# Designing a minibinder against a DnaA C-terminal domain protein

The target was the chromosomal replication initiator DnaA C-terminal domain-containing protein from Filimonas.

Target sequence: MANMLKRERGTFPANPDFEMWLVENKGNFALSSVAAVVCEALRVDIKHLRARDKPQWITDARQIYCYMARNLTNASYNEIAMRICRMHPSVISAERNIKDKIAIQDEIIVEKVNIVYSYFRRVEYANA

Starting binder sequence: EEEEEEEEDEEILRLFAQQSSDEGGEDDYEDARSLIKRMRKLARKQGNGKTKVQPVVSYVRKALARDPNATDTVLEFLEDFVAELEEEAQQ

Here is the predicted structure of the unmutated complex.
Amino acid sequence: MANMLKRERGTFPANPDFEMWLVENKGNFALSSVAAVVCEALRVDIKHLRARDKPQWITDARQIYCYMARNLTNASYNEIAMRICRMHPSVISAERNIKDKIAIQDEIIVEKVNIVYSYFRRVEYANA
Amino acid sequence: EEEEEEEEDEEILRLFAQQSSDEGGEDDYEDARSLIKRMRKLARKQGNGKTKVQPVVSYVRKALARDPNATDTVLEFLEDFVAELEEEAQQ
């Protein structure tokens, strides 16, 4: 019962729209733009993305930044990594981790990604 | 459009000028003013410049409003963003 309700509400109702939006917006954002949205949406200070702090809420934000950066910018893995004081294998791993968690509908990650997505859409609305 | 940009930029600059400690506020203000001016100039040269700029200025304004002592972090972020725009403009 709870799983069926979550499936109706939480089954990526925005996945087709979100995935299409990612494709449509490849290259439209700067890395700093992605970092700004992720930090605002998830209420994380920008300096936490660069820190070596390990709390899950910071780690999630950092990985979501990497995922969104790979999808919305033309930046290389090295450039994305340097902006957060990491090495490019960490960005590759973060991108894969977030993609995999979206695919299995991990409730925590999907909720955070949806919040970030809604913030990107607010920016588009303000610019239109 | 330009009026909205000027209003937001002036709010950000006002927040830099309003540091609670008072020390160094003039230097931060001038640095921020120079960075924002350069940012806007670079963004006008790009077809998607508005899309790149708006999330950054929104974050900066809210970060400063939330913590007036965040000026160093925000200046560093703005410097990084302007450098990013400059690099893109030379490609």
């Amino acid at each position: 019962m709870a799983n069926m309700l979550k499936r109706e509400r939480g089954t990526f109702p925005a996945n087709p729209d979100f995935e299409m939006w990612l494709v449509e917006n490849k290259g439209n954002f700067a890395l700093s733009s992605v970092a700004a949205v992720v930090c605002e949406a998830l209420r994380v200070d920008i300096k936490h993305l660069r820190a070596r702090d390990k709390p899950q809420w910071i780690t999630d934000a950092r990985q979501i930044y990497c995922y969104m950066a790979r999808n919305l910018t033309n930046a290389s893995y090295n450039e994305i990594a340097m902006r957060i004081c990491r090495m490019h294998p960490s960005v590759i791993s973060a991108e894969r981790n977030i993609k995999d968690k979206i695919a299995i509908q991990d409730e925590i990650i999907v909720e955070k990604v949806n919040i970030v997505y809604s913030y990107f859409r607010r920016v588009e609305y303000a610019n239109a | 459009e330009e009026e909205e940009e000027e209003e937001e930029d002036e709010e950000i600059l006002r927040l830099f000028a309003q540091q609670s400690s008072d020390e160094g506020g003039e230097d931060d203000y001038e640095d921020a003013r120079s960075l924002i001016k350069r940012m806007r100039k670079l963004a006008r040269k790009q077809g998607n410049g508005k899309t790149k700029v708006q999330p950054v200025v929104s974050y900066v304004r809210k970060a400063l409003a939330r913590d007036p002592n965040a000026t160093d972090t925000v200046l560093e972020f703005l410097e990084d963003f302007v450098a990013e725009l400059e690099e893109e403009a030379q490609q």

Every structure and outcome below came from a computer prediction, with nothing measured in a laboratory.

## E84D

Binder E84, in helix 4, lay against target A30 and L31. It hydrogen-bonded to the backbone of L31 and S32 and to the S32 side chain, and formed a salt bridge with target R83. When it was shortened to aspartate, the binder was predicted to bind worse.

The variant had no reliable modelled placement on the target. Aspartate keeps the charge with less reach, which may have been insufficient in this version of the binder. The starting sequence remained the working design.

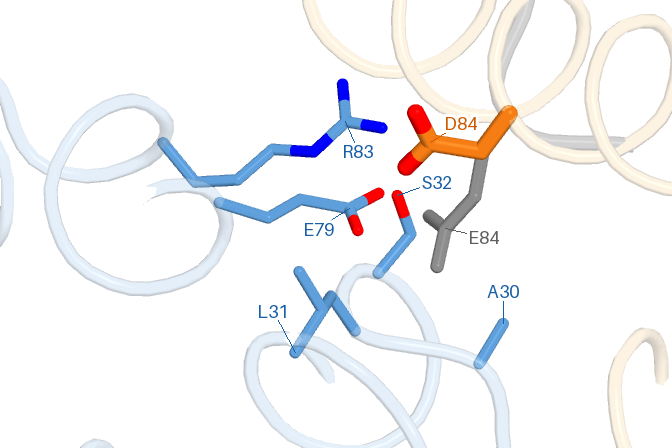
Binder E84D overlaid on the earlier pose, with the old side chain gray, the new one orange, and target A30, L31, S32 and R83 blue. These views use one predicted model apiece and draw its polar contacts as dashes; some don't hold up in repeat predictions, and the text doesn't count them.

## Y59F and D80Y

Binder Y59, in helix 3, rested on target A36, C39 and I46 and hydrogen-bonded to the I46 backbone. Binder D80, in helix 4, formed a salt bridge with target R50. With Y59F and D80Y, the binder was predicted to hold the target less firmly.

The complex could not be modelled with confidence, and neither mutation was kept. Phenylalanine lacks tyrosine's hydroxyl and tyrosine lacks aspartate's charge, so either change could have removed a useful polar link.

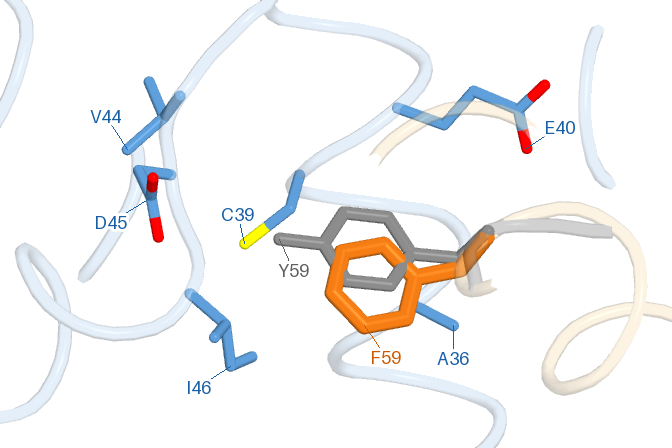
Binder Y59F overlaid on the earlier pose, with target A36, C39, E40 and I46.

## T51M

Binder T51, in helix 3, sat against target N28 and F29. For T51M, predicted binding was higher, and the variant became the working design.

M51 touched target F29 and N127. Elsewhere, binder N48 lost its hydrogen bond to the target G27 backbone, and binder Q54 drew away from N127. Methionine's long, flexible, nonpolar side chain probably suited the aromatic ring of F29 well enough to outweigh those losses.

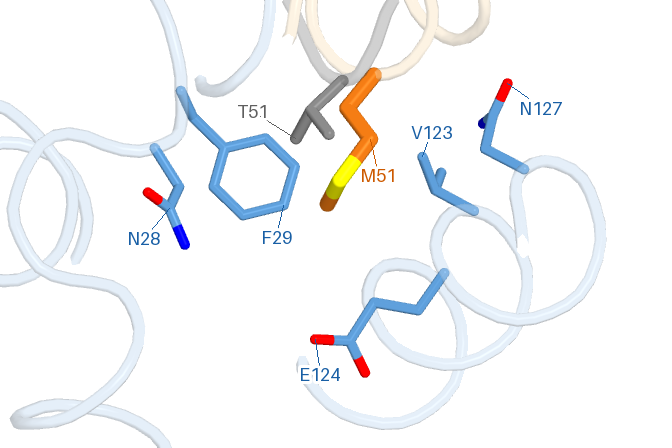
Binder T51M with target N28, F29 and N127.

## K50R

Binder K50, in helix 3, only grazed target N127. Predicted affinity following K50R turned out lower.

No dependable pose emerged, and lysine stayed. Arginine preserves the positive charge in a bulkier group, but so faint an original contact did not explain the decline.

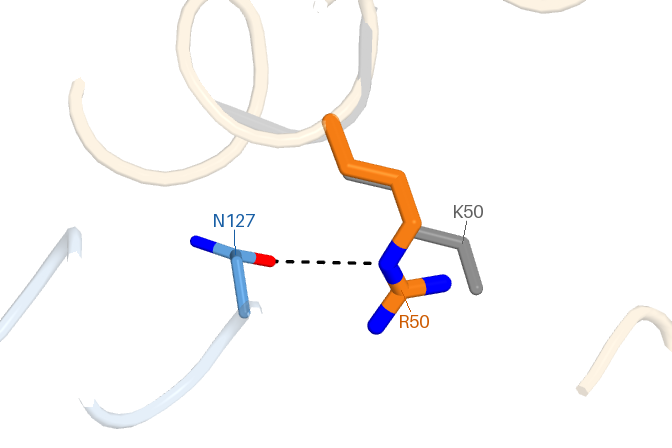
Binder K50R with target N127.

## K52Q and F77L

Binder K52, in helix 3, touched target A30 and hydrogen-bonded through its own backbone to target S33. Binder F77, in helix 4, covered target S32, A36 and I46. Once K52Q and F77L were made, the binder was expected to bind better, and both entered the working design.

Q52 kept the S33 bond, leaned on target F29 and added a hydrogen bond to the A30 backbone. L77 retained S32 and I46. Binder V56, F81 and E84 gained contacts with target S33, S32 and R83, respectively, while binder M51 left N127 and P55 left S33. The amide's new bond or a closer fit around the smaller leucine may have helped, but their effects could not be separated.

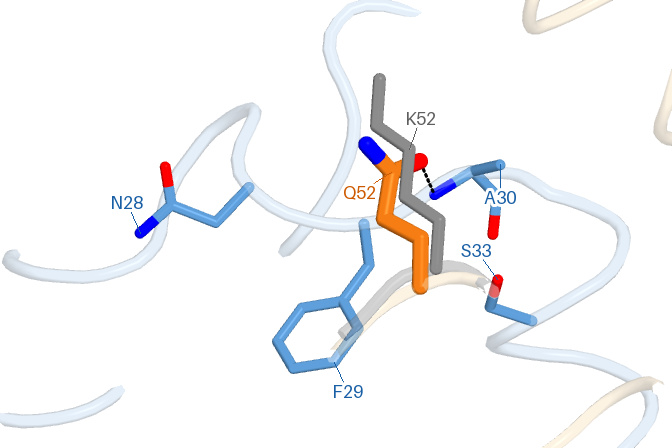
Binder K52Q with target F29, A30 and S33.

## D31E and E84D

Binder D31, in helix 2, had no lasting contact with the target. Binder E84 still bonded to target L31, S32 and R83, and pressed against A30, L31 and R83. With D31E and E84D, the modelled binder held the target far more firmly. Both mutations were carried forward.

E31 stayed clear of the target. D84 gave up L31 but kept the A30 contact, the hydrogen bonds to the S32 backbone and side chain, and the R83 salt bridge. Binder D80 now also paired with R83, and binder Q52 settled against A30.

E84D alone had lowered predicted binding in the starting design, so its effect apparently depended on context. The intervening mutations may have let a shorter acid fit, or D31E may have contributed indirectly.

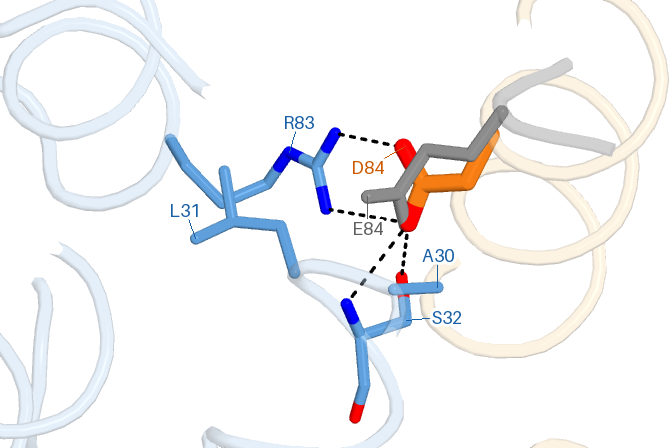
Binder E84D with target A30, L31, S32 and R83.

## Q52A and V56P

Binder Q52 lay against target F29 and A30 and hydrogen-bonded to A30 and S33. Binder V56, a turn further along helix 3, touched target S32 and S33. For Q52A with V56P, computed binding was much lower, and the pair was dropped.

The binder's position became uncertain. Alanine cannot make side-chain hydrogen bonds, and proline lacks the backbone NH that a helix needs, so a lost bond or a distorted helix could have been responsible.

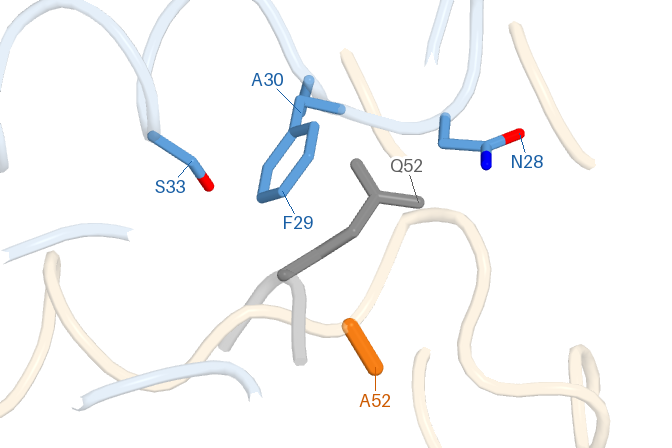
Binder Q52A with target F29, A30 and S33.

## K62S and A63L

In helix 3, binder K62 formed a salt bridge with target E40, while binder A63 made no persistent contact. Predicted affinity after K62S and A63L came out lower, so the working design was unchanged.

S62 only brushed target E40, and L63 scarcely reached D45. Binder Y59 gained contact with target C39 and E40, but binder S58 lost its hydrogen bond to E40 and L77 left S32. The added packing probably did not make up for depriving E40 of its polar partners.

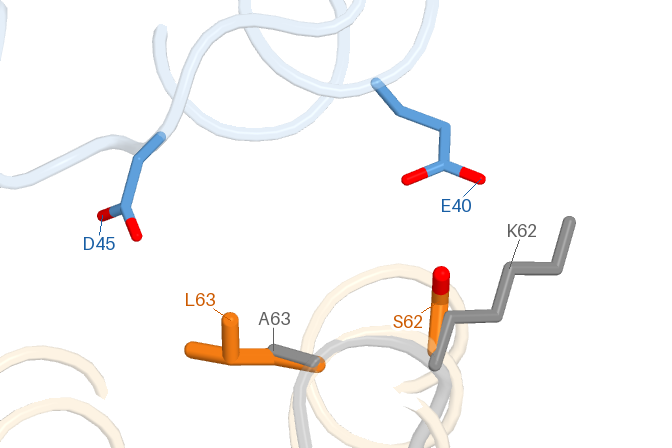
Binder K62S and A63L with target E40 and D45.

## Q54N and V74A

Binder Q54, in helix 3, lightly touched target V123 and N127. Binder V74, in helix 4, had no regular target partner. When Q54N and V74A were made, the binder was predicted to bind worse, and both were set aside.

N54 formed a hydrogen bond with target N127, and A74 remained out of contact. However, binder Q52 slipped off target A30 and V56 off S33. A new bond at the edge may have been worth less than this central packing, or the smaller alanine may have weakened support within the binder.

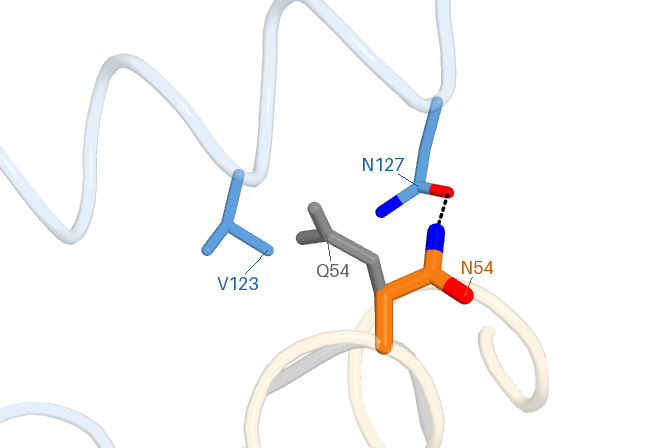
Binder Q54N with target V123 and N127.

## M51Q and D80E

Binder M51 rested on target F29. Binder D80 formed salt bridges with target R50 and R83 and also lay against R83. With M51Q and D80E, the binder was expected to hold the target much less firmly, and neither was adopted.

Q51 still touched F29, though with a more polar side chain. E80 kept the R50 bridge and still touched R83, but lost the salt bridge to it. A poorer partner for the ring, or an acid too long to sit between both arginines, could explain the drop.

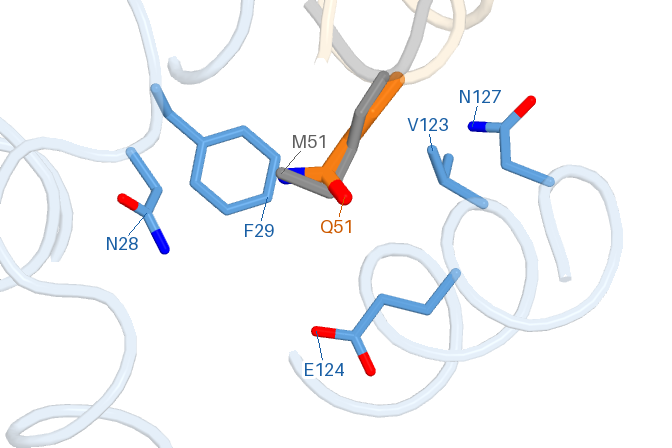
Binder M51Q with target N28, F29 and N127.

## M51L and D80Y

The same binder positions changed again: M51, on target F29, and D80, between target R50 and R83. For M51L with D80Y, predicted binding was far lower, leaving the working design as it was.

L51 reached target V123 and E124 as well as F29, and binder P55 regained S33. Y80 touched R83 but made neither salt bridge, and binder Q52 lost its bond and packing with A30. The extra contacts apparently could not replace these interactions, although the two mutations were not tested apart.

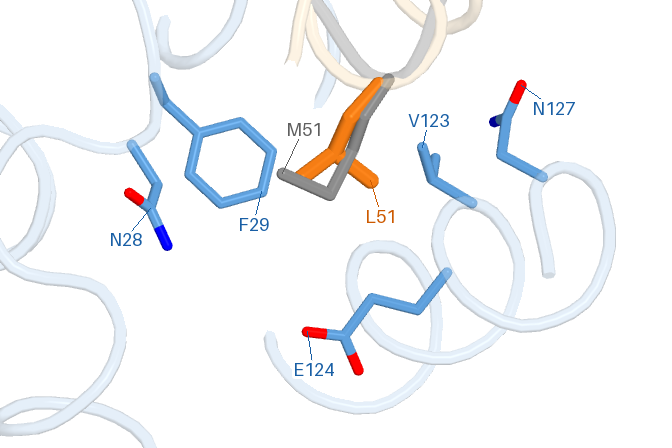
Binder M51L with target F29, V123 and E124.

## D67N

Binder D67, in the loop between helices 3 and 4, lay near the like-charged target D45. Modelled affinity following D67N was essentially unchanged, and the mutation was not carried forward.

N67 made no consistent contact, and binder V56 lost its touch on target S33. Neutralizing an acid should ease repulsion, but between these loops the repulsion was probably weak to begin with.

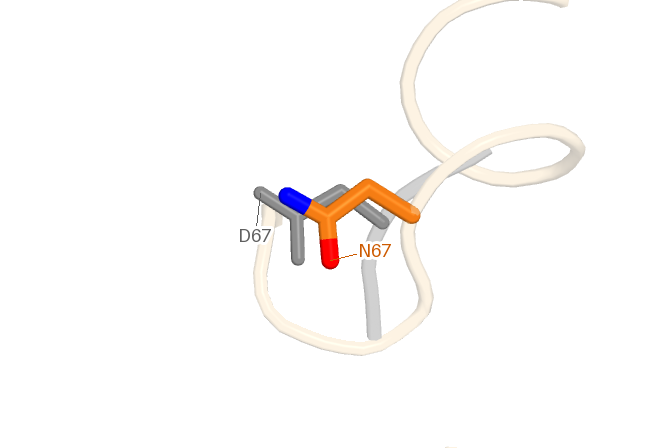
Close-up of binder D67N, with no target residue near enough to draw.

## V56L and E88L

Binder V56 sat against target S32 and S33, while binder E88, late in helix 4, skimmed target A30. Once V56L and E88L were made, the binder was expected to bind far worse. Both were discarded.

The prediction gave no trustworthy arrangement of the two chains. Leucine may have been too large for the space beside the serines, though losing the charge at binder position 88 could also have mattered.

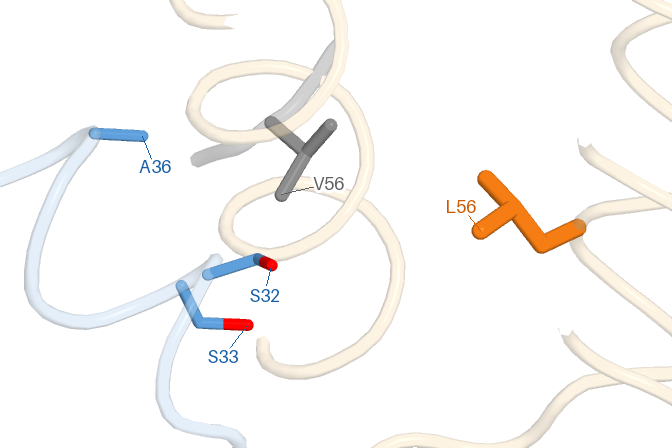
Binder V56L overlaid on the earlier pose, with target S32, S33 and A36.

## E76F and L77V

In helix 4, binder E76 lay along target R50 and formed a salt bridge with it, and binder L77 touched target S32 and I46. With E76F and L77V, the predicted hold on the target was much weaker, and the pair was not kept.

The binder could not be placed reliably. Phenylalanine cannot form a salt bridge, while valine is shorter than leucine and less suited to a helix. Either could have undermined this part of the interface.

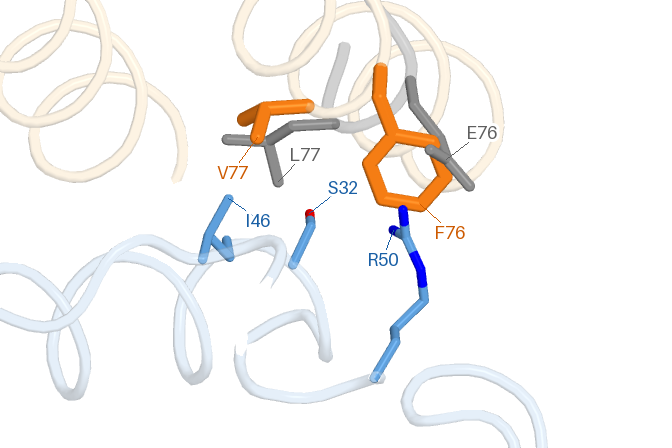
Binder E76F and L77V with target S32, I46 and R50.

## N48Q and K50L

Binder N48, in the loop before helix 3, hydrogen-bonded to the backbone of target N28. Binder K50 made only glancing contact with target N127. For N48Q with K50L, computed binding was much lower, so the working design stood.

Q48 had no stable target contact, while L50 settled against N127. The longer amide may have been poorly placed for the backbone bond, and leucine may have been a poor substitute for lysine at this polar edge.

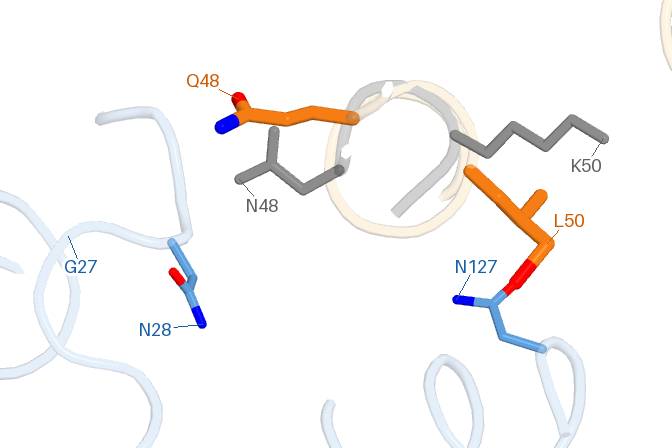
Binder N48Q and K50L with target G27, N28 and N127.

## Q52T and Y59L

Binder Q52 engaged target F29, A30 and S33. Binder Y59 covered target A36 and I46 and bonded to the I46 backbone. Predicted affinity after Q52T and Y59L turned out far lower, and neither was retained.

No convincing pose was found. Threonine has less reach than glutamine, and leucine has neither tyrosine's ring nor its hydroxyl, so both hydrogen bonds to the target backbone were plausibly lost.

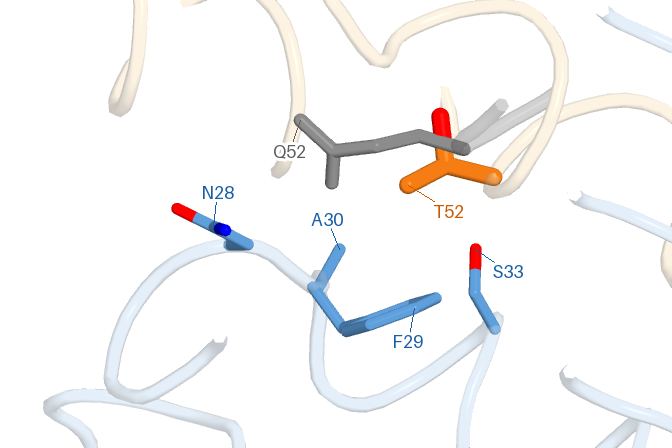
Binder Q52T with target F29, A30 and S33.

## K50L and E76D

Binder K50 lay just within reach of target N127, and binder E76 both packed and paired with target R50. When K50L and E76D were made, the binder was predicted to bind much worse. The working design again stayed in place.

L50 hardly touched N127. D76 kept the salt bridge but no longer packed along the arginine, and binder Q52 lost packing with target A30. These modest changes did not fully explain the drop. Every variant replacing binder K50 had fared worse, hinting at a role beyond its visible contacts.

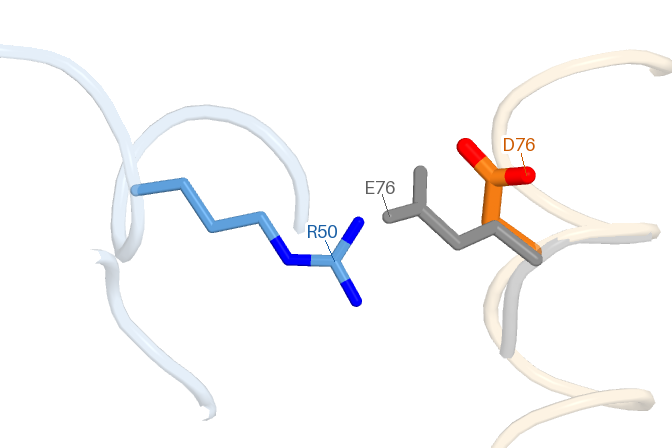
Binder E76D with target R50.

## F81H

Binder F81, in helix 4, lay against target A30 and S32 and bonded to S32 through its own backbone. With F81H, the modelled binder held the target far less firmly, and phenylalanine was kept.

H81 touched and hydrogen-bonded to S32 but lost A30, and binder V56 lost target S33. This single mutation suggested that the position needed a large nonpolar ring more than a polar side chain.

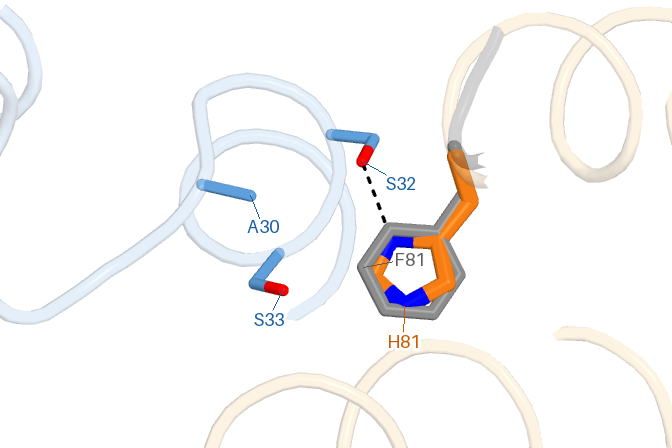
Binder F81H with target A30, S32 and S33.

## The final design

The best design carried D31E, T51M, K52Q, F77L and E84D. It had a confidently modelled interface and was predicted to bind far better than the start.

Final binder sequence: EEEEEEEEDEEILRLFAQQSSDEGGEDDYEEARSLIKRMRKLARKQGNGKMQVQPVVSYVRKALARDPNATDTVLELLEDFVADLEEEAQQ

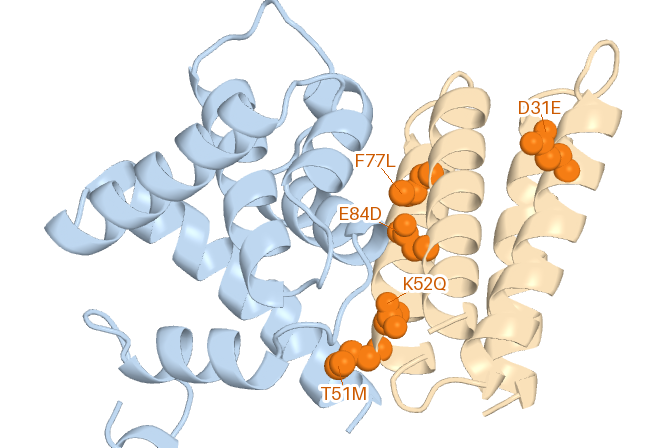
The whole final complex, with the target pale blue, the binder pale orange and side chains that differ from the start shown as orange spheres.

## What the target wants from a binder

The predictions favored close packing by helices 3 and 4 around target F29, A30, S32 and S33. Single mutations supported methionine over threonine at binder position 51 and phenylalanine over histidine at 81. Paired mutations suggested a long amide at 52 to reach the A30 backbone, a compact valine at 56, and leucine at 77 and tyrosine at 59 against target I46, with the tyrosine also bonding to its backbone.

Around this center, the predictions favored complementary charges of the right length. Binder E76 met target R50, D80 spanned R50 and R83, and D84 linked R83 with S32, although aspartate at 84 was favored only alongside the other retained mutations. Binder K62 and S58 served target E40, and binder N48 reached the N28 backbone.

The predictions argued against removing those salt bridges, putting proline or extra bulk at binder position 56, and replacing binder K50, though most of this evidence came from paired changes. Removing the like charge near target D45 brought no predicted gain, and new peripheral contacts did not compensate when central ones were lost.